# Side-chain replacements in a minibinder for GDP-mannose pyrophosphatase

The target is GDP-mannose pyrophosphatase from Pseudomonadaceae. Its site consists mostly of loops, with some helix and strand, and mixes charged, polar and aromatic side chains.

Target sequence: MKTLYENPWFRVVQDGRYHWIVEDNAVNGAAVLAQIGDDFLLLRVKRRPHSGVQLEIPRGYGNPGESSRACARRELEEETGYRISEEQLSLLGRLKPNSAILASAVDIYLARIDPDTQPGPRDNEAQEVERISLPRLRQLLADGAIEDSFTLAALAFLFNRGEQTTSAP

Starting binder, 65 residues: SNFTREEKDERAYEALQEAKRLAKEKGFTPEEAVLLRGAVQHFSNGNYEQALIYAEAIFELVEQR

Here is the predicted structure of the unmutated complex.
């Protein structure tokens, strides 16, 4: 396997006749669907390849040796200012964002933030936090206003489970 | 501060290219790798000033060793 192109964000690799993208910094990464009270937290994000504002759940790359659960907790705090414990996270599922050409896989967590929690400082000046009620979130889905794969996957996991996963036998 | 968003973008991009080059030449400590992860992510999120701050911290640590 050889590297054909490299920048700080990714490598394009070749193995025989097959090519794919490796994101070295994506190891142990996580995305987090955060609920505070009856509302959900989404970020208003501008992504260079696309016009307009995308509504996205917090997500990011893991640090070396960091578990995806620890990453989810840290990313939530960094991007929204909400500090929680890892015990307030539950795993929703795992996403391969583009299984044909991206080597990355990302764990997706649900965070239940106590309604009285006040946000602290956040390390994300470019992206605004939006607090969205469940009825509004369902309307955004129905209108096609949410196009981000991590966000769509998180909501698919949540709504199909209803937070009632199959219990142990 | 006095830089436009485009100028901040360019400065951060150049710093990230240098940080990646240093990682290949010298290898990074765990602390430097955490800073690189942060710099890369901040740039992707449009937080250009934060990305630059993270990259400059890498340069300082590498220079000290």
């Amino acid at each position: 396997m050889k590297t054909l192109y490299e920048n700080p964000w990714f490598r394009v690799v070749q193995d025989g006749r097959y090519h794919w993208i490796v994101e070295d910094n994506a190891v142990n990464g996580a995305a987090v669907l955060a609920q505070i009270g009856d509302d959900f937290l989404l970020l208003r994000v501008k992504r260079r390849p696309h016009s307009g504002v995308q509504l996205e759940i917090p997500r990011g790359y893991g640090n070396p040796g960091e578990s995806s659960r620890a990453c989810a907790r840290r990313e939530l705090e960094e991007e929204t200012g909400y500090r929680i414990s890892e015990e307030q996270l539950s795993l929703l599922g795992r996403l391969k964002p583009n299984s044909a050409i991206l080597a990355s896989a990302v764990d997706i967590y649900l965070a239940r933030i106590d309604p009285d929690t006040q946000p602290g400082p956040r390390d994300n000046e470019a992206q605004e936090v939006e607090r969205i009620s469940l009825p509004r979130l369902r309307q955004l889905l129905a209108d096609g206003a949410i196009e981000d794969s991590f966000t769509l996957a998180a909501l698919a996991f949540l709504f199909n489970r209803g937070e009632q996963t199959t219990s142990a036998p | 501060s006095n830089f436009t968003r485009e100028e901040k973008d360019e400065r951060a991009y150049e710093a990230l290219q240098e940080a990646k080059r240093l990682a290949k030449e010298k290898g990074f400590t765990p602390e430097e790798a955490v800073l690189l992860r942060g710099a890369v992510q901040h740039f992707s999120n449009g937080n250009y000033e934060q990305a630059l701050i993270y990259a400059e911290a890498i340069f300082e640590l590498v220079e000290q060793r």

All structures and outcomes here are computed predictions, and none comes from an experiment. Each trial alters the best design so far and is compared with it.

## Trial 1: H42S

Q: Binder H42, in helix 2, lies against target D123 and hydrogen-bonds to it. How does serine compare?

A: It ranks far lower, with no reliable placement on the target. Serine is probably too short to reach D123.

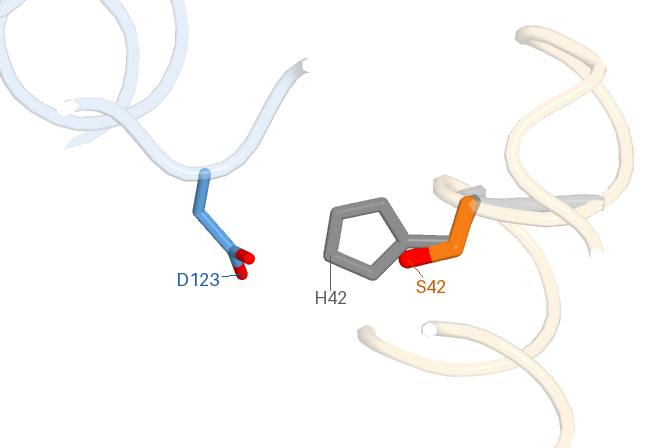
H42S overlaid on the earlier pose, with the old side chain gray, the new one orange and target D123 blue. In every panel, a dashed line is a polar contact in that particular model; the description keeps to bonds found in a majority of the models.

## Trial 2: R37Q/Q50R

Q: Binder R37, in helix 2, touches target Y61 and G62, hydrogen-bonds to N63 and forms salt bridges with E75 and E78. Binder Q50, in helix 3, grazes target D123. What happens when glutamine and arginine trade places?

A: Predicted binding is reduced, and the pose is uncertain. Losing R37's salt bridges may be responsible, though neither replacement is isolated.

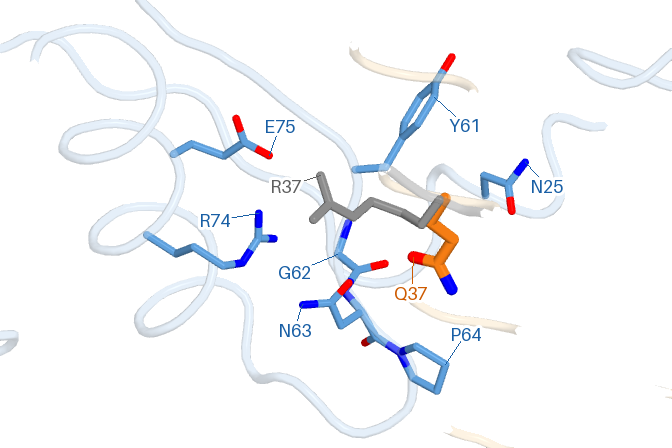
R37Q overlaid on the earlier pose, near target Y61, N63 and E75.

## Trial 3: H42Y

Q: Can tyrosine take over binder H42's contact with target D123?

A: The variant ranks far lower and cannot be placed with confidence. Since smaller and larger side chains both fare poorly, histidine's particular hydrogen-bonding geometry probably matters.

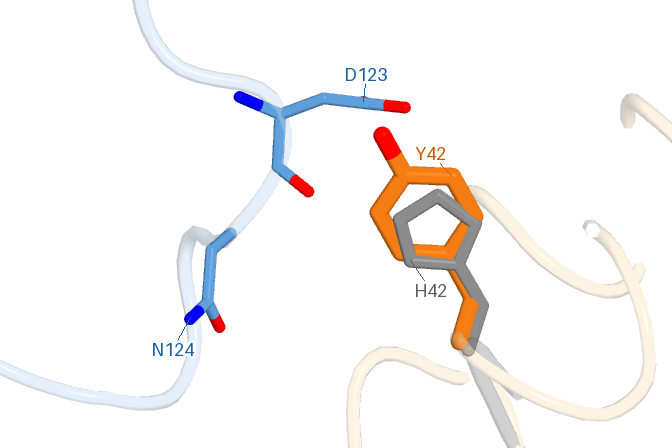
H42Y overlaid on the earlier pose, beside target D123 and N124.

## Trial 4: N45H

Q: Binder N45, in helix 2, hydrogen-bonds to target R47 and Q127. What does histidine do here?

A: Predicted binding is greatly reduced, and no dependable pose emerges. The ring may be unable to reproduce the small amide's hydrogen bonds.

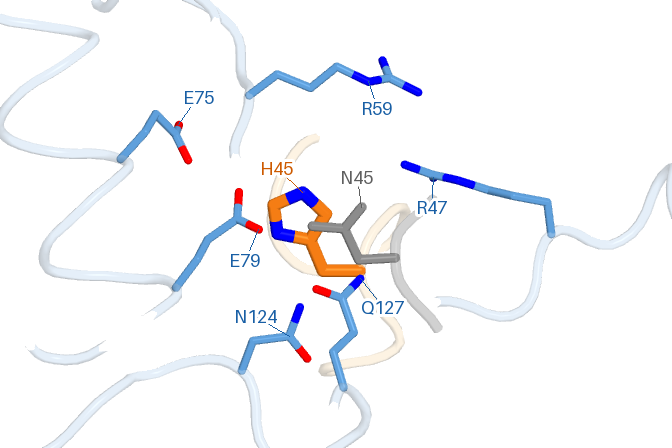
N45H near target R47, E79 and Q127.

## Trial 5: A33Q

Q: Binder A33, in helix 2, only brushes target P64. How does glutamine fare?

A: It ranks higher and is carried forward. Q33 rests against P64, and binder R37 gains packing against target N63. The longer side chain plausibly covers surface that alanine cannot reach.

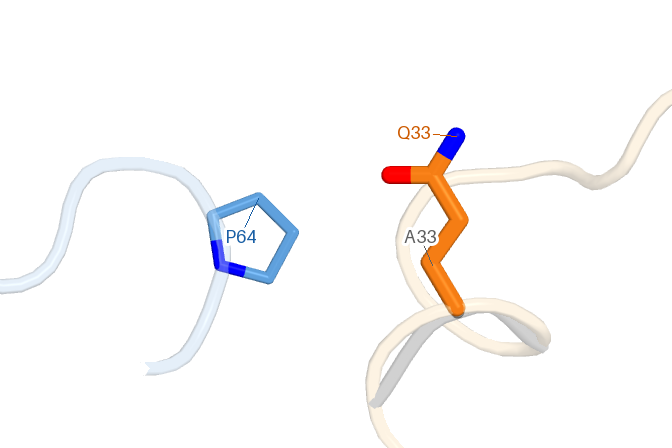
A33Q beside target P64.

## Trial 6: Y13F

Q: Binder Y13, in helix 1, leans on target W9. What follows from removing its hydroxyl?

A: Predicted binding is reduced. F13 still meets W9, so the contacts do not explain the difference.

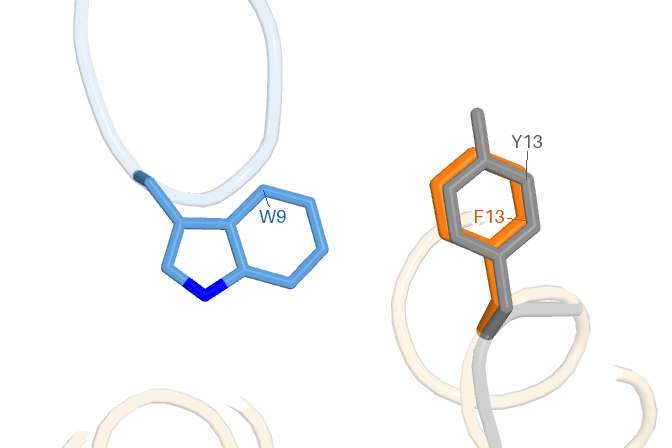
Y13F beside target W9.

## Trial 7: R37W

Q: Binder R37 now lies along target Y61, G62 and N63 and pairs with E75, close to the like-charged R74. How does tryptophan compare?

A: It ranks far lower, leaving the pose in doubt. A bulky, neutral ring cannot supply the salt bridge, which likely contributes.

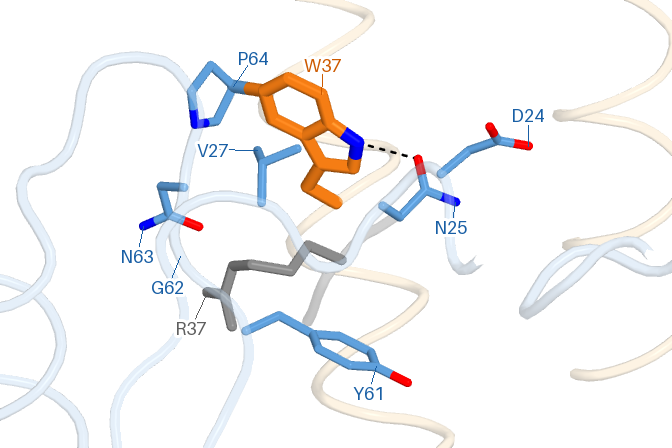
R37W near target Y61, G62 and N63.

## Trial 8: V40M/F43N

Q: In helix 2, binder V40 contacts target P8, W9 and Y61, while binder F43 meets W9. What do methionine and asparagine bring?

A: Predicted binding is sharply reduced. Both still touch W9, but M40 exchanges target P8 for N25. Binder K20 loses its salt bridge to target E6, although binder Q41 gains a hydrogen bond to the backbone of target R59. Poorer nonpolar packing around P8 and W9 is plausible, with either replacement potentially responsible.

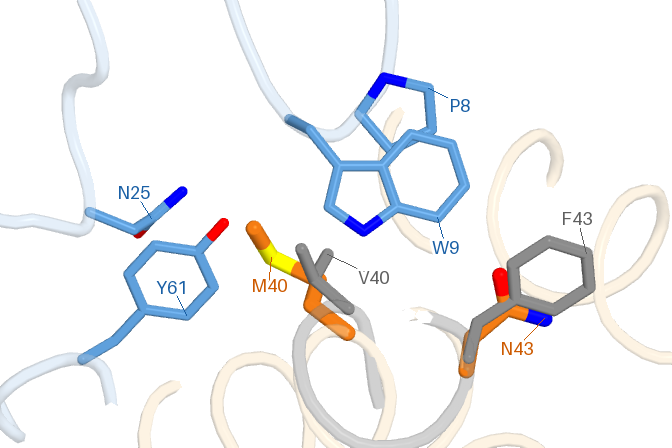
V40M/F43N with target P8, W9, N25 and Y61.

## Trial 9: Q33S/R37Y

Q: Binder Q33 touches target P64, and binder R37 links target N63 and E75. Where does a design with serine and tyrosine rank?

A: It ranks far lower, without a trustworthy pose. The pair may sacrifice both the P64 contact and the salt bridge.

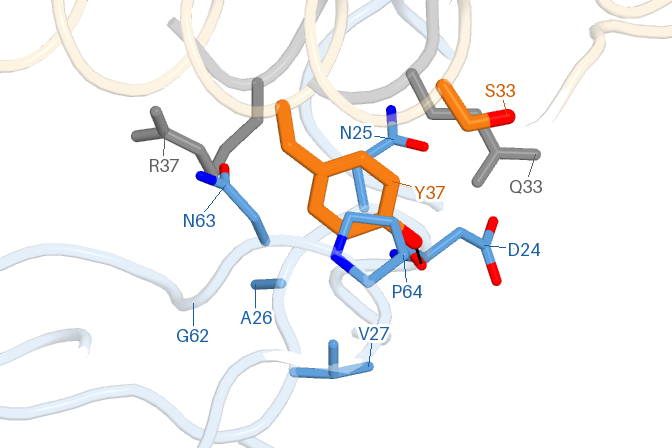
Q33S/R37Y near target N25, N63 and P64.

## Trial 10: L36F/Q50R

Q: Binder L36, in helix 2, has no consistent target contact, and binder Q50 hardly reaches target D123. What do phenylalanine and arginine do?

A: Predicted binding is improved, and both are carried forward. F36 settles against target P8, while R50 forms salt bridges with target D123 and E125. A ring against proline and a positive charge beside an acidic loop could each help, but their shares are unknown. Q50R's presence here suggests that R37Q drives the decline in trial 2.

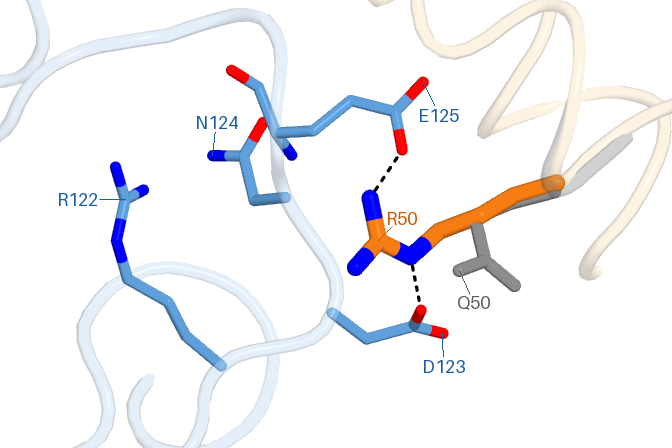
Q50R beside target R122, D123, N124 and E125.

## Trial 11: R37D

Q: Binder R37 pairs with target E75 but also sits near target R74. What does reversing its charge do?

A: The design ranks far lower, and its placement is unresolved. Aspartate gives up arginine's reach and may be repelled by E75.

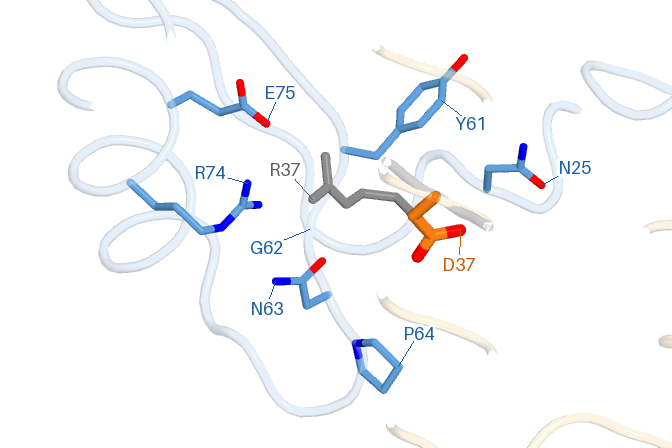
R37D near target N63, R74 and E75.

## Trial 12: D9E

Q: Binder D9, in helix 1, forms a salt bridge with target R48. How does a longer acid compare?

A: It ranks higher, so E9 joins the best design so far. The same salt bridge remains. Extra reach may ease its geometry, but the contacts alone show no cause.

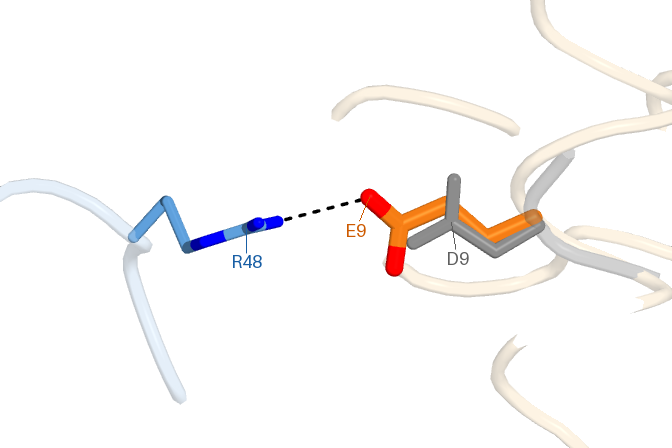
D9E beside target R48.

## Trial 13: N45I

Q: Binder N45 hydrogen-bonds to target R47 and Q127. What happens with nonpolar isoleucine?

A: Predicted binding is greatly reduced. I45 touches Q127 without those hydrogen bonds. Binder S44 also loses its backbone bond to R47, and binder K24 and Q41 lose packing against target E6 and G60, respectively. Together with N45H, this suggests a need for a compact amide.

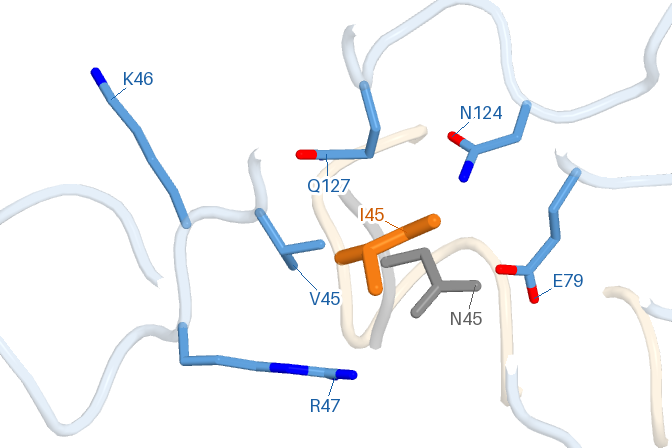
N45I near target R47, N124 and Q127.

## Trial 14: R37Y/S44A

Q: Binder R37 pairs with target E75, while binder S44, also in helix 2, hydrogen-bonds to target W9 and R47. How do tyrosine and alanine fare?

A: Together they rank far lower, with no convincing pose. Losing arginine's charge and serine's hydroxyl could both matter, so S44A's own effect is unknown.

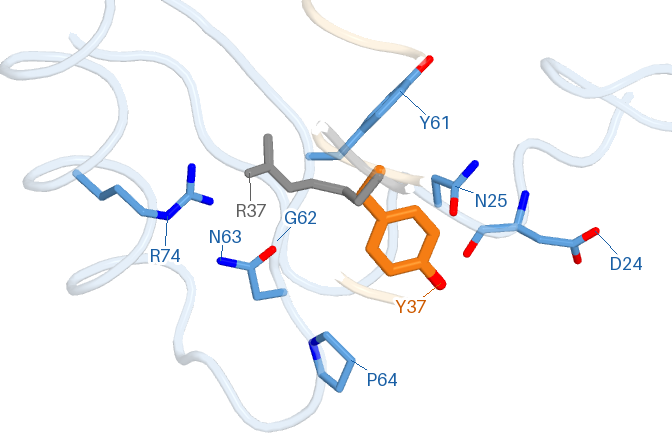
R37Y overlaid on the earlier pose, near target Y61, N63 and R74.

## Trial 15: R37P

Q: Binder R37 reaches from its helix to target N63 and E75. What results from proline?

A: Predicted binding is strongly reduced. P37 touches target N25 and Y61, and binder V40 and Q41 gain packing against Y61. However, binder Q33 loses a hydrogen bond to N25, and binder K20 loses packing against target E6. The missing E75 salt bridge is again a likely cause, and proline may also strain the helix.

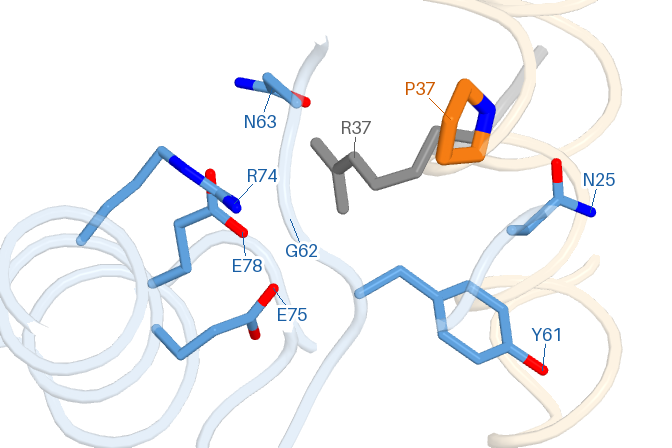
R37P near target N25, Y61 and E75.

## Trial 16: R37Q/Q41K

Q: Binder R37 pairs with target E75. A helical turn away, binder Q41 hydrogen-bonds to target E75, E79 and the Y61 backbone. What if the positive charge moves to position 41?

A: The variant ranks far lower and has no well-defined pose. Lysine apparently cannot compensate for the arginine and may disrupt the bonds glutamine makes.

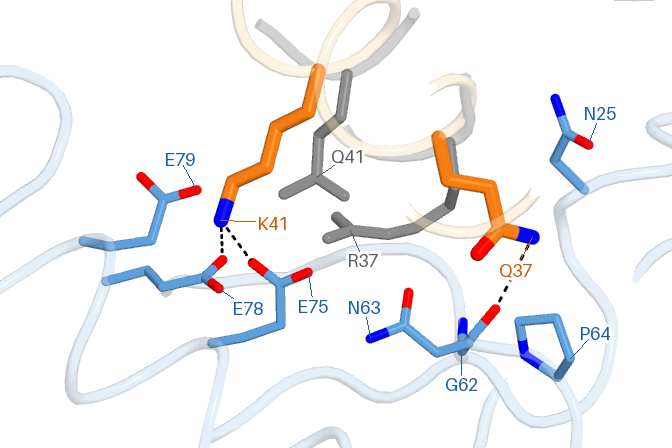
R37Q/Q41K near target N63, E75, E78 and E79.

## Trial 17: K24R/Q41D

Q: Binder K24, in helix 1, forms a salt bridge with target E6, and binder Q41 bonds to target E75 and E79. How do arginine and aspartate compare?

A: Predicted binding is greatly reduced, and the arrangement is uncertain. K24R preserves charge, so placing aspartate among acids is the likelier cause, though it is not tested alone.

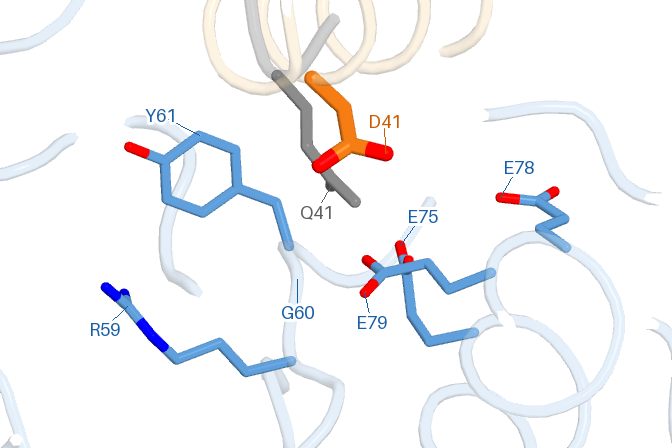
Q41D near target Y61, E75 and E79.

## What this target wants from a binder

The best design overall carries D9E/A33Q/L36F/Q50R. It ranks far higher than the start, with a confidently predicted interface.

Final sequence: SNFTREEKEERAYEALQEAKRLAKEKGFTPEEQVLFRGAVQHFSNGNYERALIYAEAIFELVEQR

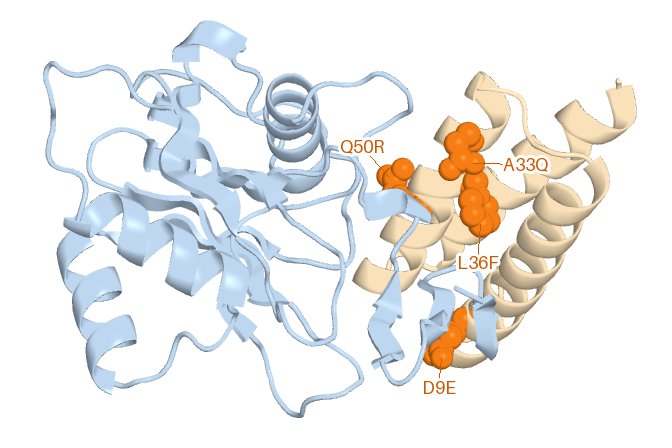
The final complex, with the target pale blue, the binder pale orange and the D9E/A33Q/L36F/Q50R side chains as orange spheres.

The predictions favor an interface centered on specific polar side chains in binder helix 2: arginine at 37 for target N63 and E75, glutamine at 41 for E75 and E79, histidine at 42 for D123, and asparagine at 45 for R47 and Q127. Glutamine at 33 extends this surface to target N25 and P64.

Around target P8 and W9, they favor aromatic and aliphatic cover from binder Y13, L16, F36, V40 and F43, alongside a hydrogen bond from binder S44. Complementary charges complete the modelled interface: binder E9 faces target R48, binder K20 and K24 face target E6, and binder R50 faces target D123 and E125.

The predictions argue against replacing binder R37, H42 or N45, or removing the Y13 hydroxyl. Paired replacements also caution, less directly, against a charge at position 41 or reshaping the nonpolar patch at 40 and 43.